Designing a minibinder for a GNAT-family acetyltransferase

The target, an Idiomarinaceae acetyltransferase: MNWNLKAFNDLSLHDLYDLLKLRQEVFVVEQTCPYLDADGADEQALHLYARNNADEMIAYARLYLATADTGYSRIGRVITHEKVRGQKLGVDVMQRSIDYLEEYAPKAPIRVGAQVYLLKFYQSFGFEAISEEYLEDDIPHIDMQRKAAQ

The starting binder, 82 residues long: QSLSARSLSASEVRELAERLAREYREGRISTSEILEEIRRLNLRSSNARSVFRLLYKNGVEFQEIDADFFADFINDASFRRQ

Predicted structure:
Amino acid sequence: MNWNLKAFNDLSLHDLYDLLKLRQEVFVVEQTCPYLDADGADEQALHLYARNNADEMIAYARLYLATADTGYSRIGRVITHEKVRGQKLGVDVMQRSIDYLEEYAPKAPIRVGAQVYLLKFYQSFGFEAISEEYLEDDIPHIDMQRKAAQ
Amino acid sequence: QSLSARSLSASEVRELAERLAREYREGRISTSEILEEIRRLNLRSSNARSVFRLLYKNGVEFQEIDADFFADFINDASFRRQ
């Protein structure tokens, strides 16, 4: 299991192809939801991913470090591949994301936009609700925040 | 190598979620028992996530001990509300 964290401009063409393929497989094809997943926000992001011993990409997240304008860091596009079900790689994705964001932006909180059925999962990583529920594509969501490390 | 995940129709997903939520509300099964049944069915992840959303909408309250189960079903793309 090899974990990588790269800025957009440090991705190889192979890395970029694979992460877009994984996002399309999960968010578009499996969910039968036609939308533009390559939304113009990838160039400013950090890309966290894992490859298995067969060099397949099987876990992913898109990260943003806090800036003076935003005041918070973000985690999104979180995926674990169906083929690795039972390995609980979502724990590793979240812990590695949090560790990096707190190392490089320790004074900023971290935010996620969560589907409400995942509330307890995110709470287990110290996130708490900071908004009312809202619908996005008719799915209940809630914004959640983990307090700054410092 | 794992077995291929099962696909359900939208009506089958709804029927499954409604049955499990009813049994839960009537006190016949726990959230842990719900999650174990979903694991046993080996649904496609999109179907499983639809069941979880419908369970929530039907009043099933997952508990802290259930958190770890969702590590295999994390799939959050929602940063595009604004």

The target site includes hydrophobic side chains (F27, V78, M94, Y117, F121), charged ones (E30, E82, R85, K88, K120) and exposed backbone. The binder meets it with its third and fourth helices and adjoining loops. Nothing here is measured; every structure and effect is predicted. Each candidate is compared with the parent sequence, the best so far, and all mutations are in the binder.

1. Swap in R53T, A71G and F79H, and the binder is predicted to bind about like the parent sequence, which stays. T53 gives up arginine's hydrogen bond to target Q115, and G71 loses a backbone bond to target G90. H79 gains contacts with target Y35 and E136, perhaps offsetting these losses.

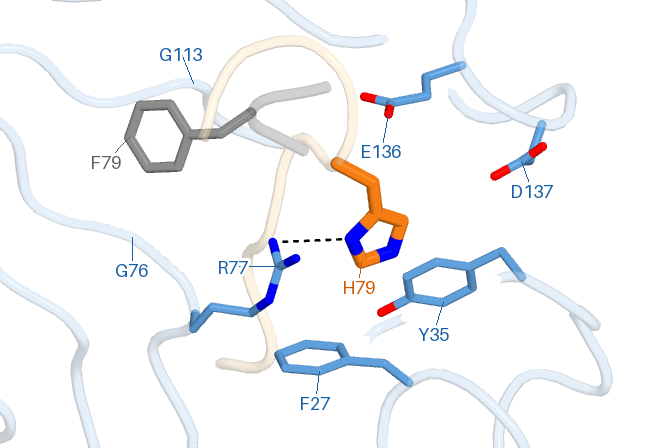
F79H near target Y35 and E136, with the old side chain gray, the new one orange and target residues blue. Each close-up shows one of several predicted models, with close polar atoms joined by dashes; the text goes by what most predictions agree on, which may be fewer bonds.

2. Mutations: F62I and I74L. Predicted effect on the binder's hold: far looser. No reliable pose emerges. In the parent sequence, I74 nestles against target V78, M94 and F121, while F62 only grazes the target. Either mutation could be responsible.

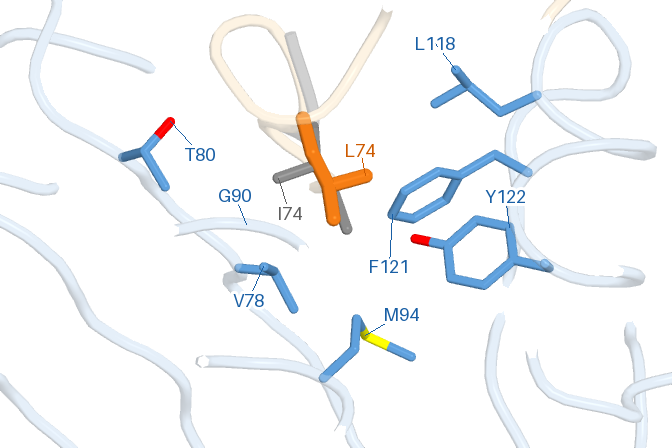
I74L among target V78, M94 and F121.

3. The sequence containing N42Y, E64Q and D68E is predicted to bind much more loosely. Y42 bonds to the backbone of target E82, and Q64 meets target L119 and K120. However, the longer E68 loses aspartate's salt bridge to target K88, and the pose shifts, breaking binder R44's bridge to target E82.

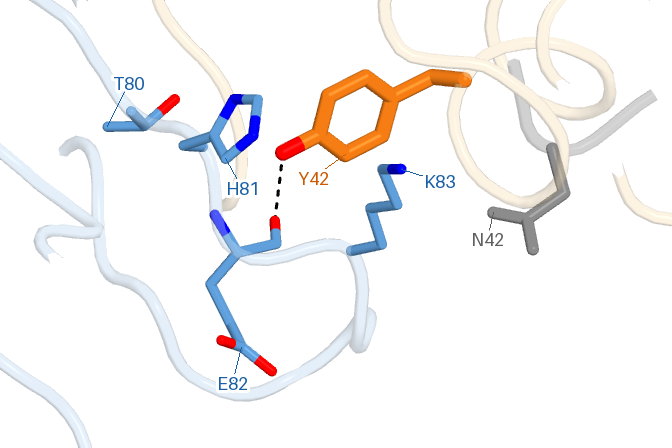
N42Y beside target T80, H81 and E82, with the old binder laid onto the new pose.

4. The R53T, A77S variant is predicted to engage the target more strongly, and becomes the parent sequence. S77 keeps alanine's contact with target F27 and adds a backbone hydrogen bond to target R77. T53 again sheds contacts, so serine is the plausible contributor, though it is not tested alone.

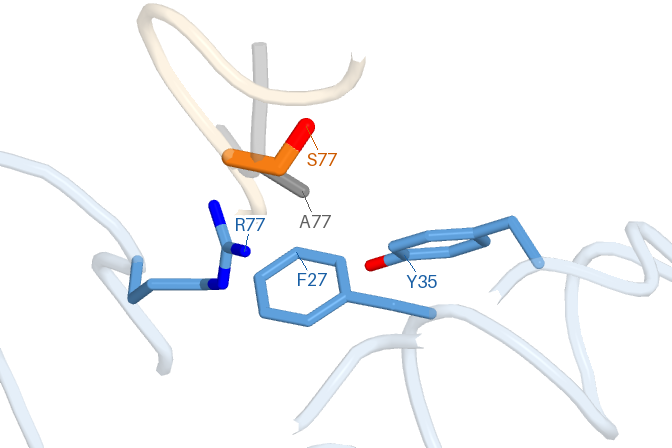
A77S beside target F27 and R77.

5. Swap in A67E and D76M, and predicted binding is much weaker. D76 hydrogen-bonds to target Y122 and the backbone of target Q115; methionine, lacking a carboxylate, merely rests against that tyrosine. E67 loses alanine's contact with target K120, and the pose shifts. Position 76 probably needs its polar bonds.

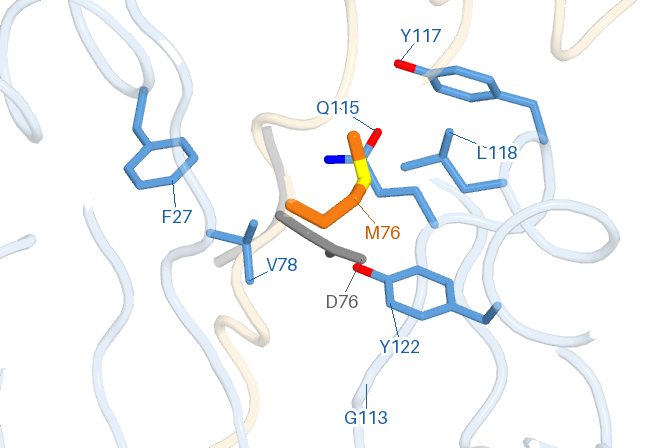
D76M near target Q115 and Y122.

6. Mutations: L43Q, A71V and S78D. Expected hold: far looser, with no dependable pose. A71 lies against the backbone of target G90, where branched valine may not fit. The mutations also replace S78, which bonds to target G113, and L43, whose backbone bonds to target R85.

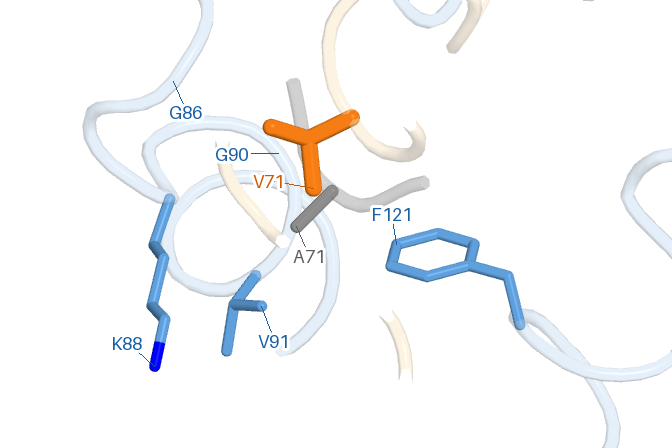
A71V near target K88 and G90.

7. The sequence containing L43M and F52L binds much more loosely in the prediction. Yet M43 keeps the backbone bond to target R85, and L52 still touches target Y117. The contacts do not explain the drop.

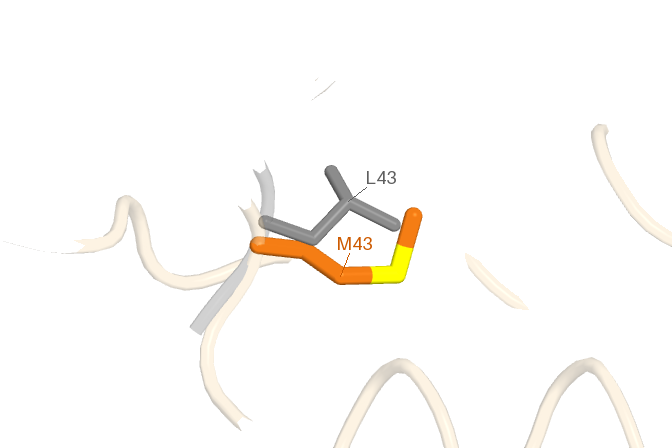
L43M, with no target residue close enough to be drawn.

8. The S45K, S77W variant is predicted to engage the target far less strongly. Tryptophan reaches target C33, D137 and I139 but loses the backbone bond to target R77. K45 trades bonds to target E82 and R85 for others at target T80 and H81. The added bulk apparently cannot replace what the serines supply.

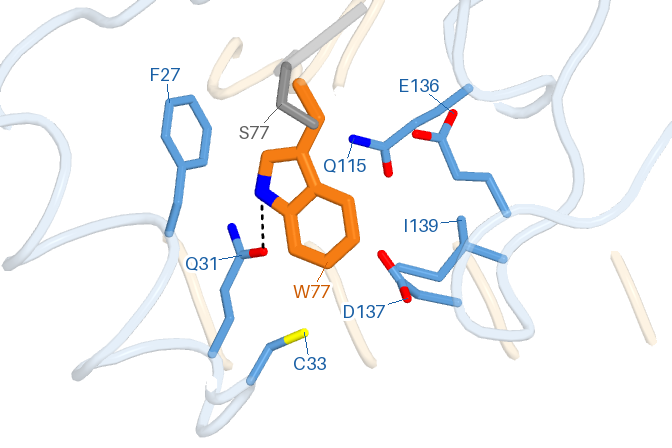
S77W among target F27, C33, D137 and I139.

9. Swap in F70D, D76E and S77N, and the expected result is a much weaker binder, with no settled pose. F70D puts a charge where a ring lay against target Y117 and L118, which is probably costly. Longer side chains at 76 and 77 may also disturb the bonds around target R77.

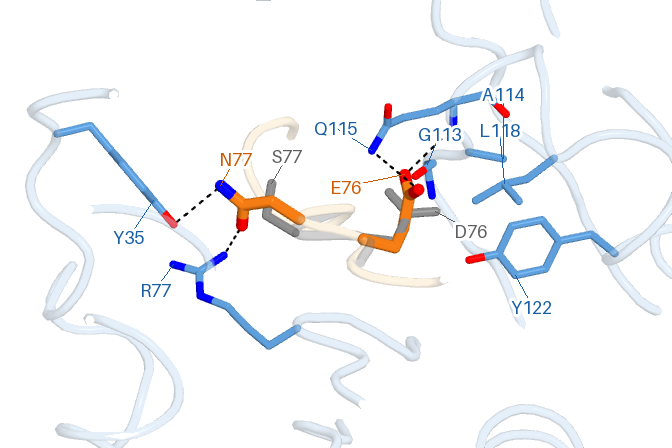
D76E and S77N near target R77, Q115 and Y122.

10. Mutations: T53R and N75S. Predicted hold: far looser, and the binder cannot be placed reliably. Arginine at 53 is tolerated in the starting binder, so suspicion falls on N75S. Serine may be too short to match asparagine's contacts with target V26, F27 and Q31.

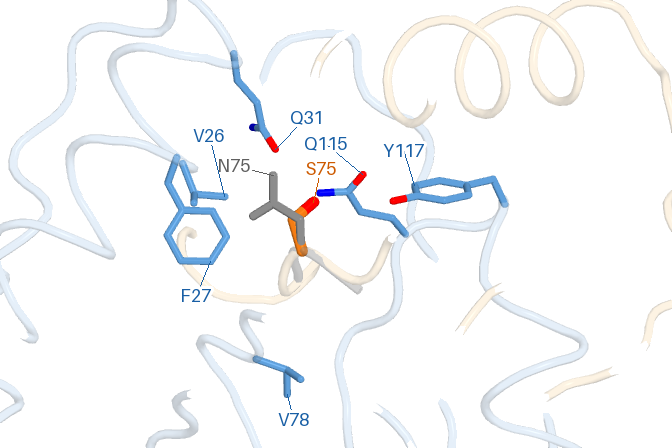
N75S near target V26, F27 and Q31.

11. The sequence containing Y56R, S78G and F79H is predicted to bind much more loosely. R56 forms a salt bridge with target E133 but loses tyrosine's contact with target P140. G78 loses serine's bond to target G113, while H79 bonds to target R77 and D143. The new polar contacts seem insufficient compensation.

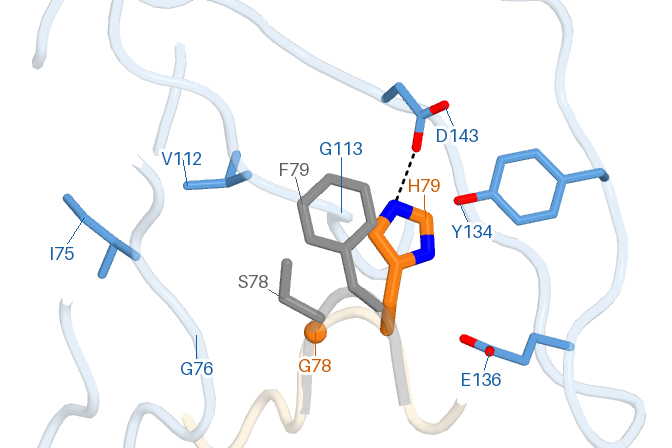
S78G and F79H near target G113, Y134 and D143.

12. The E64D, F73Y, I74L variant is predicted to engage the target more strongly, and becomes the parent sequence. D64 forms a salt bridge with target K120, which glutamate only brushed. Y73 lies against target R85, as phenylalanine did. L74 keeps isoleucine's contacts and adds target M94 and Y122, suggesting a fuller fit in this hydrophobic pocket. The credit cannot be divided, but leucine's presence here points to F62I as the problem in candidate 2.

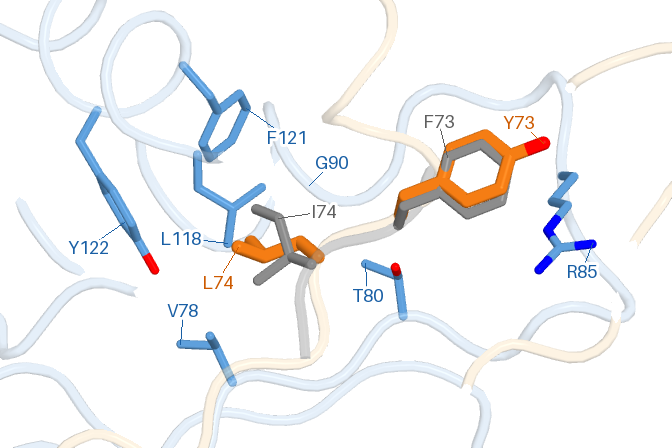
F73Y and I74L near target R85, V78, F121 and Y122.

13. Swap in D72P, L74I and R81N, and predicted binding is much weaker, without a credible pose. Isoleucine is tolerated earlier, and R81 has no stable target contact, so D72P is the likeliest cause. Proline cannot reproduce aspartate's salt bridge to target K88 or its bonds to the target backbone, and may distort the helix.

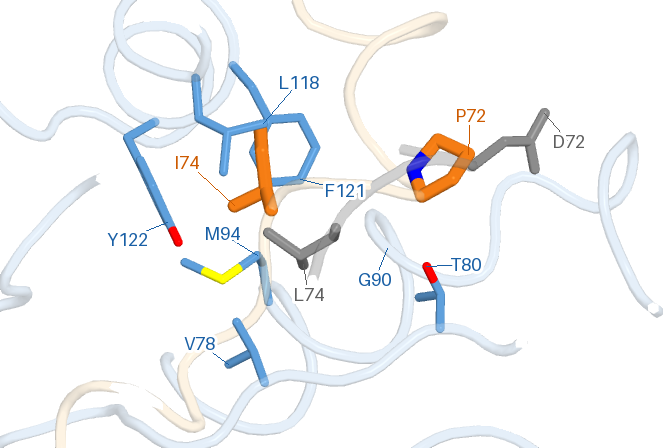
L74I and D72P on the earlier design's pose, with target V78, M94 and F121 drawn.

14. Mutations: F70I, A71G and S77N. Modelled hold: looser. I70 keeps target Y117 and L118 but no longer reaches target F121. G71 loses the bond to target G90, and N77 exchanges backbone bonds to target R77 for a bond to target Y35. Each loss may contribute.

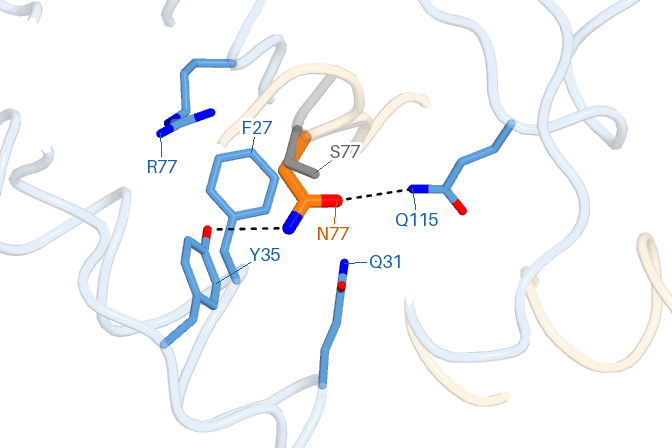
S77N near target F27, Y35 and R77.

15. The sequence containing Y56K, A71Y and D72E is predicted to bind far more loosely, and no trustworthy pose results. K56 removes the ring lying against target V116 and P140. Y71 probably crowds target G90, and E72 may overshoot aspartate's partners around target K88.

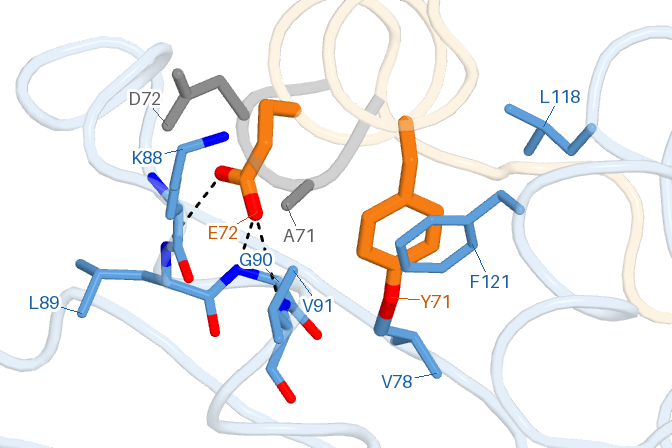
A71Y and D72E near target K88 and G90.

16. The F62K, R81K variant is expected to engage the target far less strongly, with no clear pose. Neither original residue makes much target contact, so the interface offers no explanation. Together with candidate 2, this hints that F62 supports the binder's own fold.

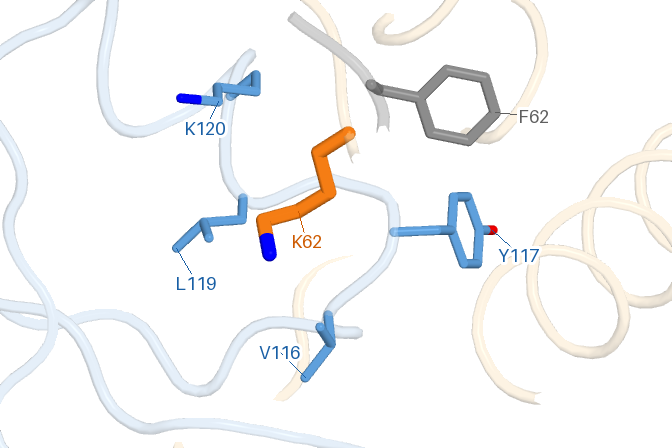
F62K on the earlier design's pose, near target Y117 and K120.

17. Swap in F52V, K57R and Y73M, and the binder is predicted to be much weaker, again without a convincing pose. The mutations remove the rings that contact target Y117 and R85, and replace the lysine that bonds to the backbone of target D138. Their separate effects are unknown.

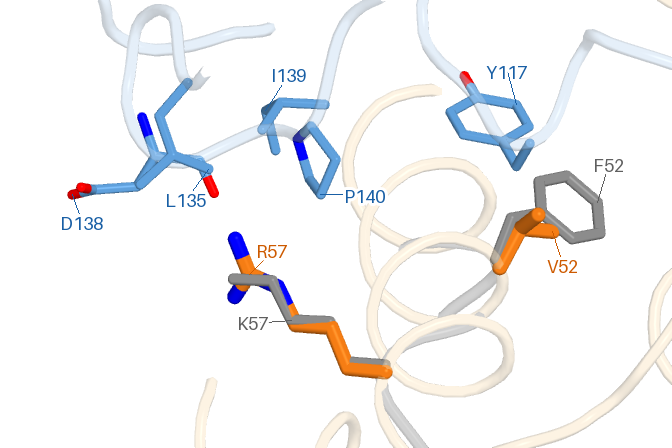
F52V and K57R on the earlier design's pose, near target Y117, D138 and P140.

The best design is candidate 12, carrying R53T, E64D, F73Y, I74L and A77S. It is predicted to bind far better than the starting binder, and its modelled interface is a confident one.

Its sequence: QSLSARSLSASEVRELAERLAREYREGRISTSEILEEIRRLNLRSSNARSVFTLLYKNGVEFQDIDADFFADYLNDSSFRRQ

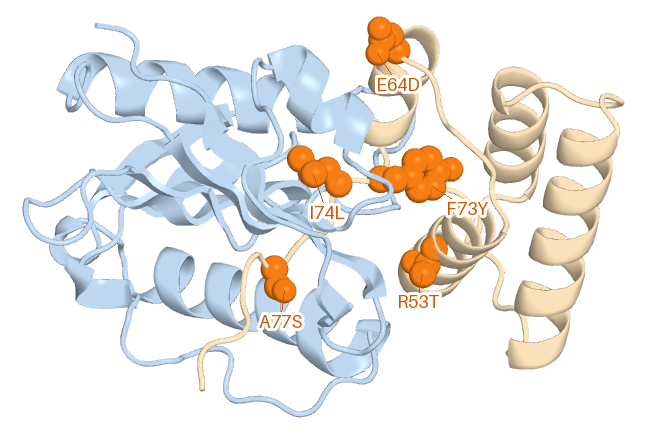
The final complex, with the target pale blue, the binder pale orange and side chains that differ from the start as orange spheres.

What does this target want? Because mutations come in groups, preferences at single positions are inferences. The predictions favor a closely fitted binder loop: leucine at 74 in the pocket of target V78, M94, F121 and Y122, asparagine at 75 beside target V26, aspartate at 76 bonding to target Q115 and Y122, and small serines at 77 and 78 along target R77 and G113.

Around that loop, they favor aromatic rings at binder positions 52 and 70 against target Y117, at 56 against target P140 and at 73 against target R85. Short acidic side chains suit the target's lysines, with binder D64 facing K120 and binder D68 and D72 facing K88. Alanine at binder position 71 fits close to target G90.

The predictions argue against bulk at binder positions 71 and 77, against lengthening or removing the aspartates at 68, 72 and 76, and against replacing binder F62, however little it touches the target.